The target is ribosome maturation factor RimM from Bacteroidales, a protein that helps assemble the small ribosomal subunit. The site is a largely hydrophobic patch of strands and loops near the N-terminus, bordered by helices and charged side chains.

The target sequence, which may cover just one domain: MITLDRLTPIGRLGKPHGINGEINAYLDVDIDIDSLKRIILMIDGIYVPFFIASMRQKRSDTFIMALDDINNEREAAELTNHPLYVLTSDNVIAEDDIDEDDRGLYASDLIGFTVIDDATRQTVGEITDINDSTENVLFVVATPSSATVYLPVADEFITEIDTDRRILRMNLPEGILDL

The starting design, a 77-residue minibinder: SIILFDEDVRRKAREAGFDEDNLEILEKVLEANAEFGVMTPEDLEIYLEQARKSVKWVIMEFKFFLKYELPELRRRR

Co-folded model of the target and the binder:
Amino acid sequence: MITLDRLTPIGRLGKPHGINGEINAYLDVDIDIDSLKRIILMIDGIYVPFFIASMRQKRSDTFIMALDDINNEREAAELTNHPLYVLTSDNVIAEDDIDEDDRGLYASDLIGFTVIDDATRQTVGEITDINDSTENVLFVVATPSSATVYLPVADEFITEIDTDRRILRMNLPEGILDL
Amino acid sequence: SIILFDEDVRRKAREAGFDEDNLEILEKVLEANAEFGVMTPEDLEIYLEQARKSVKWVIMEFKFFLKYELPELRRRR
């Protein structure tokens, strides 16, 4: 039995789209569309599941869905204006990589952090300064041998920031640690 | 809980609006329930009461269970 404690609300269905059973969907959370295979609607006190046959984006938060077994406008009209859910266990809700609080986390806030190469799990060193004298901002990292390494401040190389443990994990390109 | 697909269950389902195709689907759900214990007798009574309003929505949930959840339960066992 599908129960509310298994469900995450993601939006609402709208009106039929066309004559072949497609329906508008308005999503208010960020969804991994490629992973979304099924939805649940609350209809007449029942959480009713539907399989998605196809889905395409109409606007930034608006989609057109084709559902299995919904083949005409009349059938689609029965679904209009119902709250739209997914199974929480399907894990289709996209997570933000950065929230508003991270907007205040500047490169200089990472001074004193230990850099770990994510691939090797080896400690690279400690961030002692930020070099921002060029267009490319660099971490200045002191290695255990007292040598200095310059690492790019770019999100594409950062895999994790652990502010509690003061650890920065980076996925570094080959050769970047070469002298 | 085990729920037998007996004459009493068939009668209650027909009274709730199940046709013969719907009864076949219910039988498959109750067979799966005997294997995995996913439905109580109280749950069945709730479904039958809901079916008095709309049999098709109840059947959509049963089909979803048979098509999606049941294979997953068997694979993980």
């Amino acid at each position: 039995m599908i129960t509310l404690d298994r469900l995450t609300p993601i939006g609402r269905l709208g009106k039929p789209h066309g004559i072949n059973g497609e329906i508008n969907a308005y999503l208010d959370v960020d969804i991994d569309i490629d992973s979304l295979k099924r939805i649940i609607l609350m209809i007449d006190g029942i959480y009713v599941p539907f399989f998605i046959a196809s889905m395409r984006q109409k606007r930034s938060d608006t989609f057109i869905m084709a559902l299995d077994d919904i083949n005409n406008e009349r059938e689609a009209a029965e679904l209009t204006n119902h709250p739209l859910y997914v199974l929480t266990s399907d894990n289709v809700i996209a997570e933000d990589d950065i929230d508003e609080d991270d907007r205040g986390l500047y490169a200089s806030d990472l001074i004193g952090f230990t850099v770990i190469d994510d691939a090797t799990r080896q400690t690279v060193g400690e961030i002692t300064d930020i070099n921002d004298s060029t267009e490319n901002v660099l971490f200045v990292v002191a290695t255990p041998s007292s040598a200095t390494v310059y690492l790019p401040v770019a999100d594409e190389f950062i895999t994790e920031i652990d502010t509690d443990r003061r650890i920065l994990r980076m996925n570094l390109p080959e050769g970047i640690l070469d002298l | 809980s085990i729920i037998l697909f007996d004459e009493d269950v068939r009668r209650k389902a027909r009274e709730a609006g199940f046709d013969e195709d719907n009864l076949e689907i219910l039988e498959k759900v109750l067979e799966a329930n005997a294997e995995f214990g996913v439905m109580t007798p109280e749950d069945l009574e709730i479904y039958l009461e809901q079916a008095r309003k709309s049999v098709k929505w109840v059947i959509m949930e049963f089909k979803f269970f048979l098509k999606y959840e049941l294979p997953e339960l068997r694979r993980r066992r």

None of these binders has been made or tested; all structures and binding effects are predictions. Each variant mutates the working design, the best binder so far, and is compared with it.

Problem: In binder helix 4, M60 rests on target V48 and F50, while Y68 hydrogen-bonds to target R38 and D90 and lies against R38 and L87. Claim: M60F/Y68L is a better predicted binder than the starting design. Agree or disagree?

Solution: Disagree; it is predicted to bind far worse, and no reliable bound arrangement emerges. A rigid ring may fit poorly where methionine can bend, and leucine cannot make tyrosine's hydrogen bonds. Either mutation could be responsible.

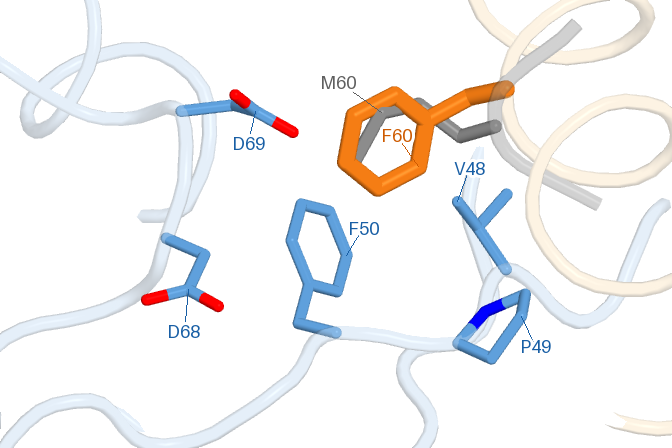
M60F beside target V48, P49, F50, D68 and D69, with the old side chain gray, the new one orange and target residues blue. Only one of the repeated predictions is pictured each time, with dashes for its possible hydrogen bonds; the description keeps to bonds found in a majority of the models.

Problem: In the same helix, K56 forms a salt bridge with target E78, and W57 covers target I43, V48, F50 and L79. Could K56R/W57V boost affinity?

Solution: No, predicted binding falls sharply, and the binder's placement becomes uncertain. Arginine keeps the charge but changes its shape, while valine is probably too small to cover the hydrophobic patch. Their effects cannot be separated here.

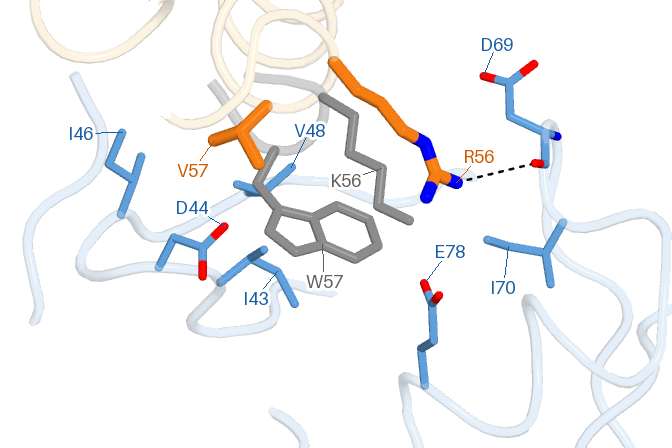
K56R/W57V near target I43, I46, V48 and E78.

Problem: Binder Y47, in helix 3, leans on target M1. Could Y47F cost the binder some of its grip?

Solution: No, the modelled grip stays about as before. F47 still meets target M1, suggesting that this contact needs no hydroxyl. Elsewhere, binder Y68 loses its hydrogen bond to target D90. With no clear gain, the mutation is left behind.

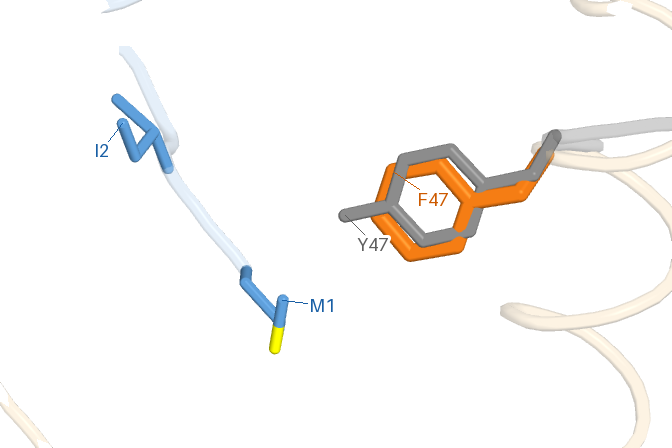
Y47F beside target M1 and I2.

Problem: Binder E69, in helix 4, makes a salt bridge with target R6. Claim: E69K improves predicted binding. Agree or disagree?

Solution: Disagree; it is expected to bind worse. The new contacts cannot be placed reliably, but the reversal probably turns attraction to the target's arginine into repulsion.

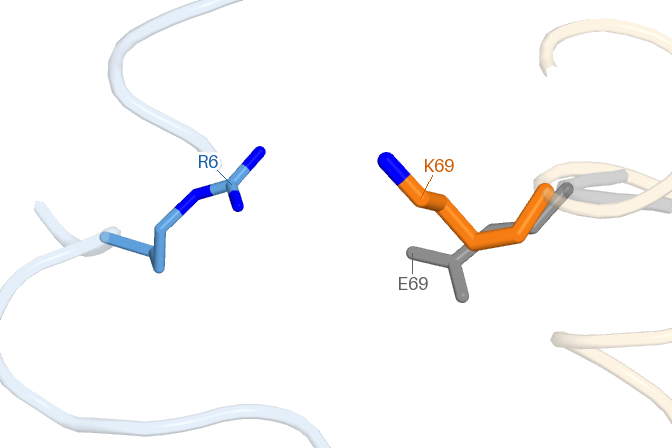
E69K with target R6.

Problem: Return to binder K56 and its salt bridge with target E78. Could K56T alone strengthen binding?

Solution: No, computed binding is much weaker, with no well-defined complex. Threonine is short and uncharged, so the salt bridge is presumably lost, and its branched side chain also suits a helix less well.

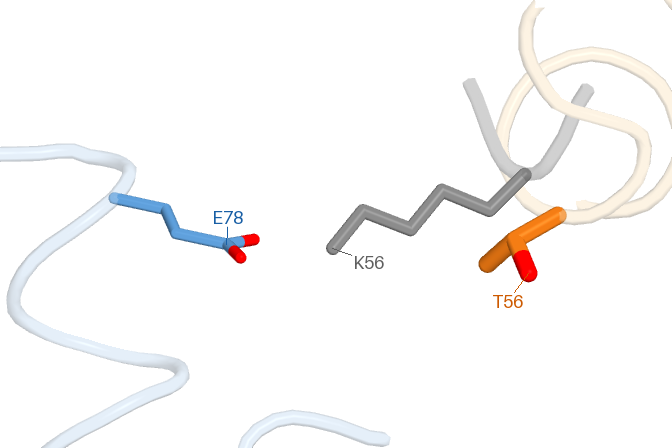
K56T with target E78.

Problem: Binder W57 spans target I43, V48, F50 and L79, and binder Y68 engages target R38, L87 and D90. Could W57M/Y68D loosen the grip?

Solution: Yes, the predicted grip loosens, and where the binder sits is unclear. Removing both aromatic rings probably sacrifices packing surface, though neither mutation can be blamed alone.

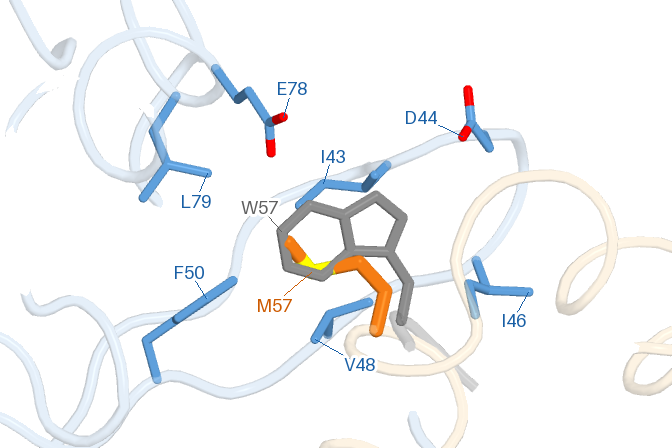
W57M among target I43, V48, F50, E78 and L79.

Problem: Binder I46, in helix 3, has no steady contact with the target. Claim: I46Y is a better predicted binder than the working design. Agree or disagree?

Solution: Agree, it is predicted to bind far better. The tyrosine rests against target G45 and hydrogen-bonds to its backbone. Glycine leaves that backbone accessible, which likely suits a long ring tipped with a hydroxyl.

The interface also shifts. Binder Y47 and V58 now meet target I46, and binder F62 meets target M1, while binder K67 leaves target F51 and binder Y68 lets go of target R38. I46Y joins the working design.

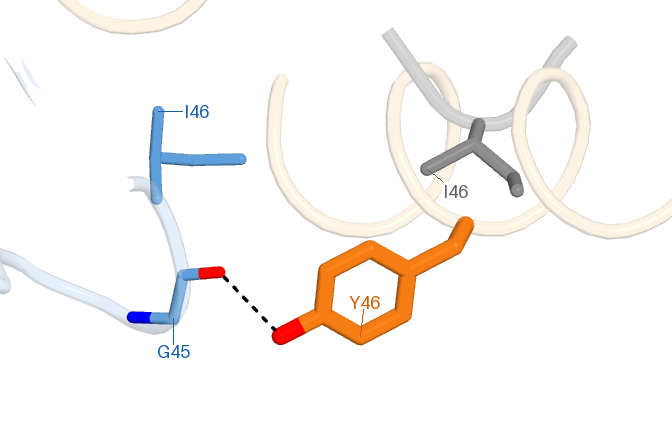
Binder mutation I46Y beside target G45 and I46.

Problem: In helix 4, V58 now touches target I46, and F65 lies against target M1. Could V58L/F65R raise affinity?

Solution: No, predicted affinity drops steeply. Both new side chains keep those partners, but binder F62 loses target M1 and binder F64 loses target L87, despite new contacts elsewhere with target M1 and P49. Charged arginine may be a poor neighbor for methionine, or leucine may disturb the fit.

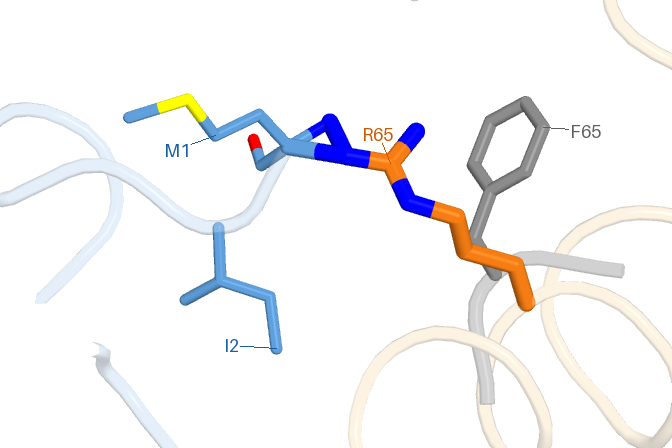
F65R near target M1 and I2.

Problem: Binder E69 still pairs with target R6. Could E69W cost the binder some of its hold?

Solution: Yes, the modelled hold weakens greatly. Tryptophan spreads over target M1, I2, R6 and L87 but cannot form the salt bridge. Wider contact apparently does not make up for the missing negative charge.

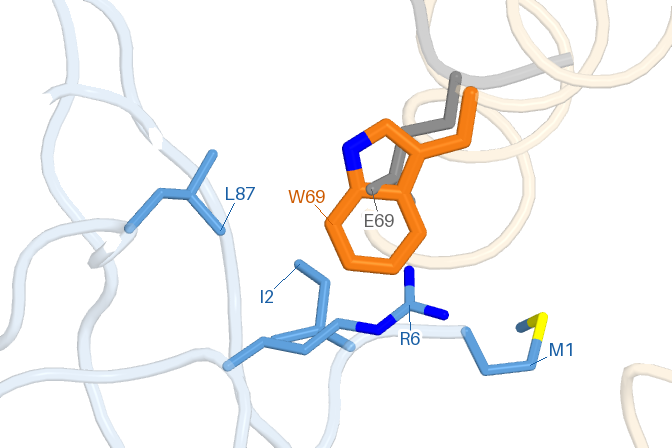
E69W among target M1, I2, R6 and L87.

Problem: M39, in a binder loop, touches target M1, while E69 bridges to target R6. Claim: M39F/E69Y improves predicted binding. Agree or disagree?

Solution: Disagree; computed binding is far worse, and the complex has no dependable geometry. Losing the glutamate is a likely cause, given E69K and E69W, although M39F may contribute.

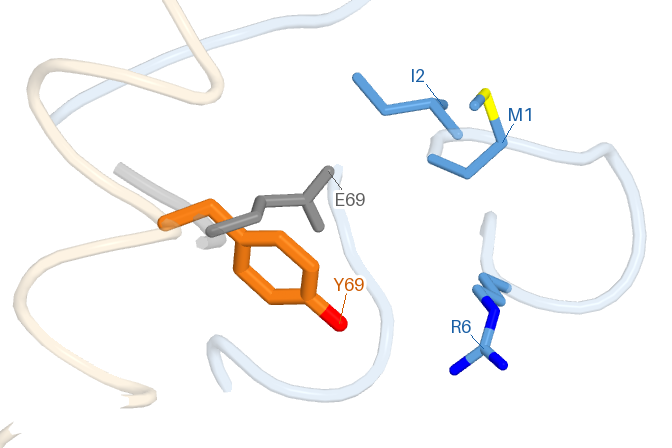
E69Y beside target M1, I2 and R6.

Problem: Q50 in helix 3 lies against target I46, and F64 in helix 4 nestles among target I2, R38, P49, F51 and L87. Could Q50N/F64I boost binding?

Solution: No, it is predicted to reduce binding greatly, leaving the new contacts unresolved. Isoleucine probably cannot fill the space that phenylalanine occupies, and the shorter asparagine may struggle to reach target I46.

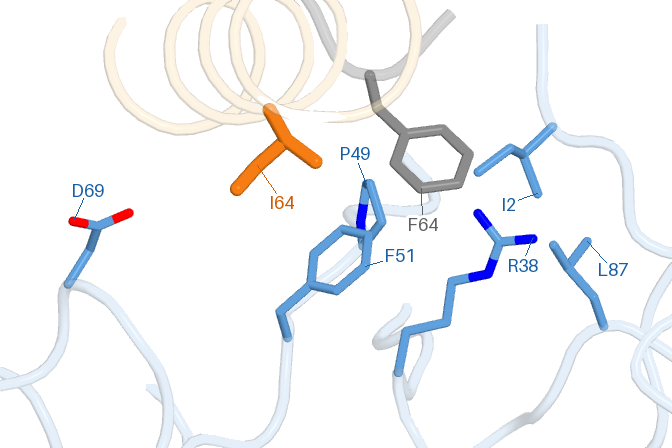
F64I among target I2, R38, P49, F51 and L87.

Problem: Binder F65 sits against target M1. Could F65V alone loosen the grip?

Solution: Yes, the predicted grip is much looser. Valine still touches target M1, so the contact partners do not explain the loss. A broad ring may simply cover methionine better, which would also fit the variant containing F65R.

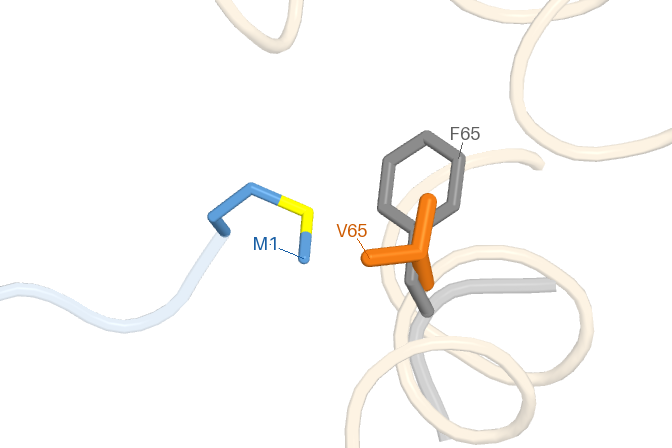
F65V beside target M1, with the old binder laid onto the new pose.

Problem: Binder Q50 touches target I46. E61, in helix 4, contacts target M1, I2 and I46 and hydrogen-bonds to the backbone of I2. Claim: Q50E/E61M is a better predicted binder. Agree or disagree?

Solution: Disagree; it is expected to bind worse. E50 keeps target I46, and M61 keeps target M1 and I46, but the backbone bond is gone. Binder W57 gains target E78 and L79, while binder F64 loses target L87. The missing hydrogen bond may matter, as may the new charge at position 50.

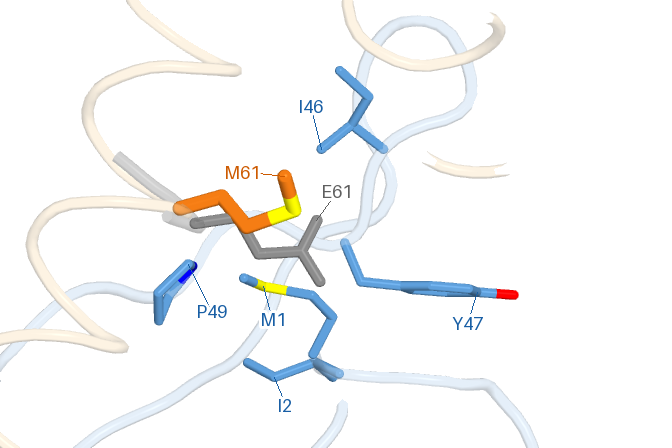
E61M near target M1, I2, I46, Y47 and P49.

Problem: In the working design, W57 covers target I43, V48 and F50, and E61 bonds to the backbone of target I2 while touching M1, I2 and I46. Could W57Y/E61H boost affinity?

Solution: Yes, predicted affinity rises greatly. Y57 stays against target I43 and V48 and adds a hydrogen bond to target E78. H61 touches target I2 and I46 and bonds to the backbone of target Y47. Binder E69 also gains packing and a backbone hydrogen bond with target M1.

Rings with polar groups plausibly suit this surface because they can pack and hydrogen-bond at once. Neither mutation can take the credit alone, and both join I46Y in the working design.

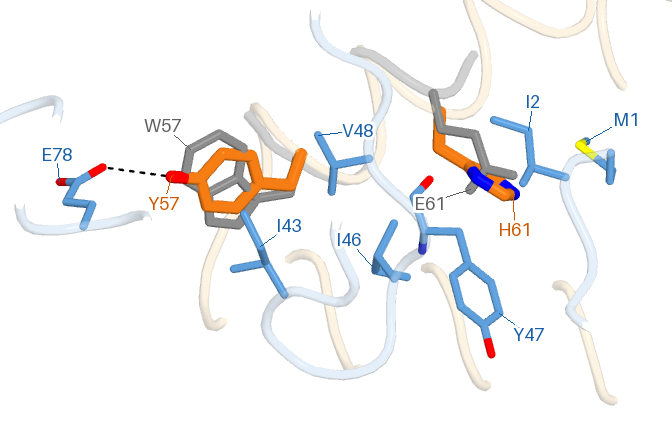
W57Y/E61H with target I2, I43, I46, Y47, V48 and E78.

Problem: Binder H61 now touches target I2 and I46 and bonds to the backbone of target Y47, while binder Y68 rests on target F51. Could H61V/Y68L cost some grip?

Solution: Yes, the computed grip loosens. V61 meets target V48 and P49 without a hydrogen bond, and L68 meets target R38. Target M1 gains other partners but loses binder F62 and its bond to binder E69, and binder V58 leaves target I46. As with E61M, losing a polar link to the backbone may contribute.

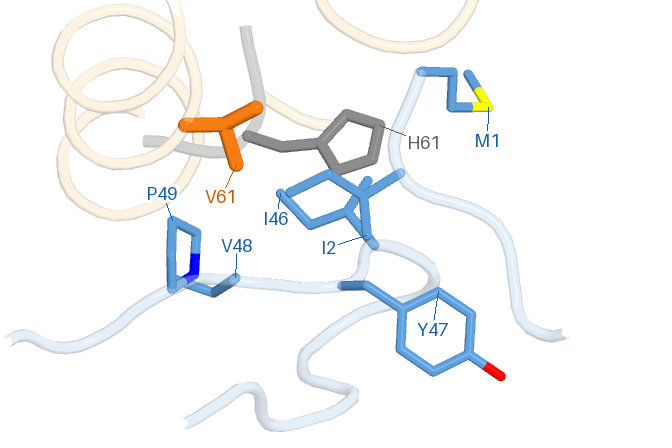
H61V near target I2, I46, Y47, V48 and P49.

Problem: Binder Y46 rests on target G45 and bonds to its backbone, and binder Q50 touches target I46. Claim: Y46F/Q50H improves predicted binding. Agree or disagree?

Solution: Disagree; modelled binding is worse. F46 touches target G45 and I46 but has no hydroxyl to make the bond. H50 contacts target D44 and I46 and bonds to the backbone of D44. That new bond may not compensate for the lost one, though the mutations are not tested separately.

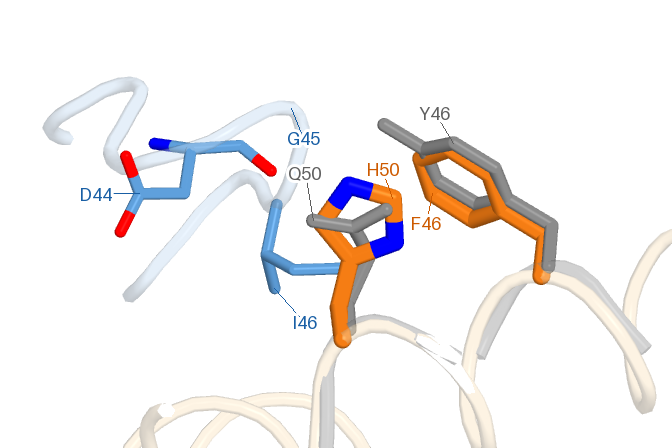
Y46F/Q50H beside target D44, G45 and I46.

Problem: S54, in a binder loop, only grazes target D44, whereas binder F64 is surrounded by target I2, R38, P49, F51 and L87. Could S54A/F64P strengthen binding?

Solution: No, predicted binding is far weaker, with no trustworthy placement. Proline is the likelier cause, since it both removes the aromatic ring and tends to break helices, but an effect of S54A cannot be excluded.

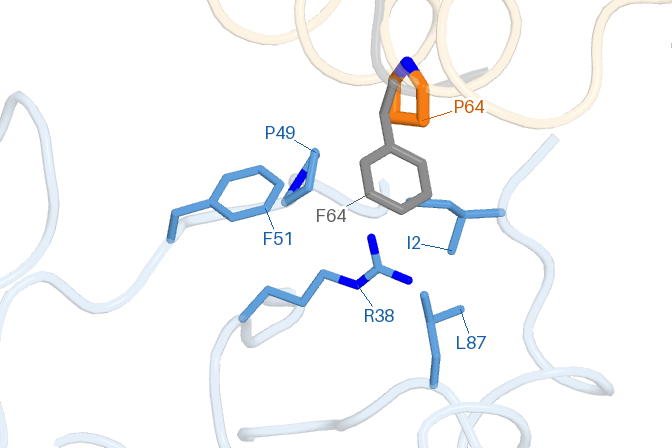
F64P among target I2, R38, P49, F51 and L87, with the variant laid onto the earlier design's pose.

Problem: Binder Y46 lies against target G45 and bonds to it, while binder Y57 covers target I43 and V48 and bonds to target E78. Could Y46R/Y57L weaken the binder's hold?

Solution: Yes, the expected hold is much weaker. R46 only brushes target G45. L57 contacts target I43, V48 and F50 but cannot bond to E78, and binder K56 loses its salt bridge to that same glutamate. Hydrophobic contact alone seems unable to replace these polar links.

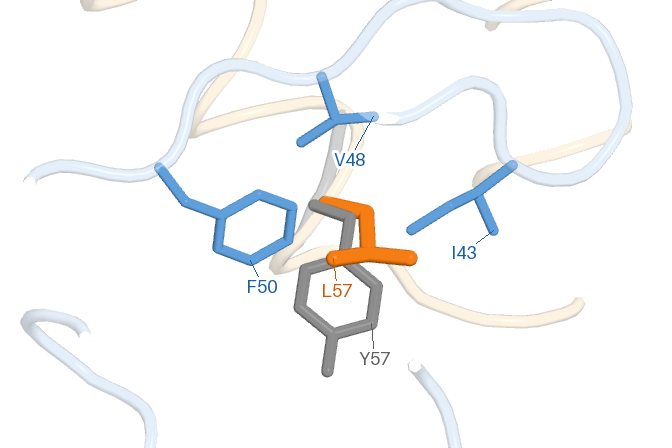
Y57L beside target I43, V48 and F50, with the old binder laid onto the new pose.

The best design overall carries I46Y/W57Y/E61H. It is predicted to bind far better than the start, and its interface is modelled with confidence.

Its sequence: SIILFDEDVRRKAREAGFDEDNLEILEKVLEANAEFGVMTPEDLEYYLEQARKSVKYVIMHFKFFLKYELPELRRRR

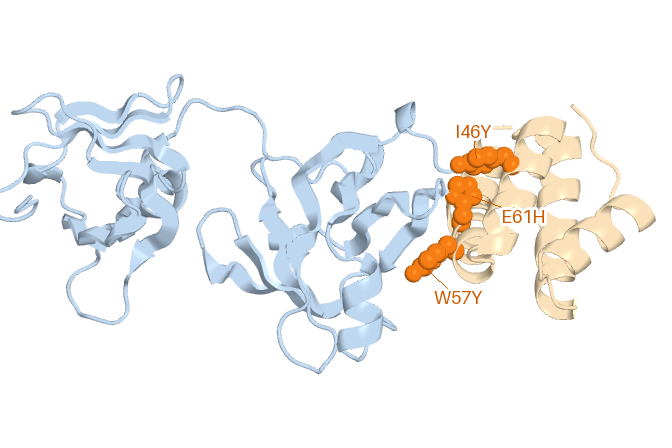
The whole final complex, with the target pale blue, the binder pale orange and the side chains of I46Y/W57Y/E61H as orange spheres.

What, then, does this target want? The predictions favor a hydrophobic face on binder helix 4, with methionine at 60 over target V48 and F50, phenylalanine at 64 among target I2, R38, P49, F51 and L87, and phenylalanine at 65 against target M1. They also favor rings that hydrogen-bond: tyrosine at 46 in helix 3 for the backbone of target G45, tyrosine at 57 for target E78, and histidine at 61 for the backbone of target Y47. Complementary charges flank this face, with lysine at 56 for target E78 and glutamate at 69 for target R6. Binder position 47 accepts tyrosine or phenylalanine about equally.

Single mutations support the choices at binder positions 46, 56, 65 and 69, while those at 57, 60, 61 and 64 rest on paired changes and are less certain. The predictions argue against giving up either salt bridge, replacing the aromatic rings with smaller aliphatic side chains, putting proline in helix 4, or trading a hydrogen bond to the target's backbone for packing alone.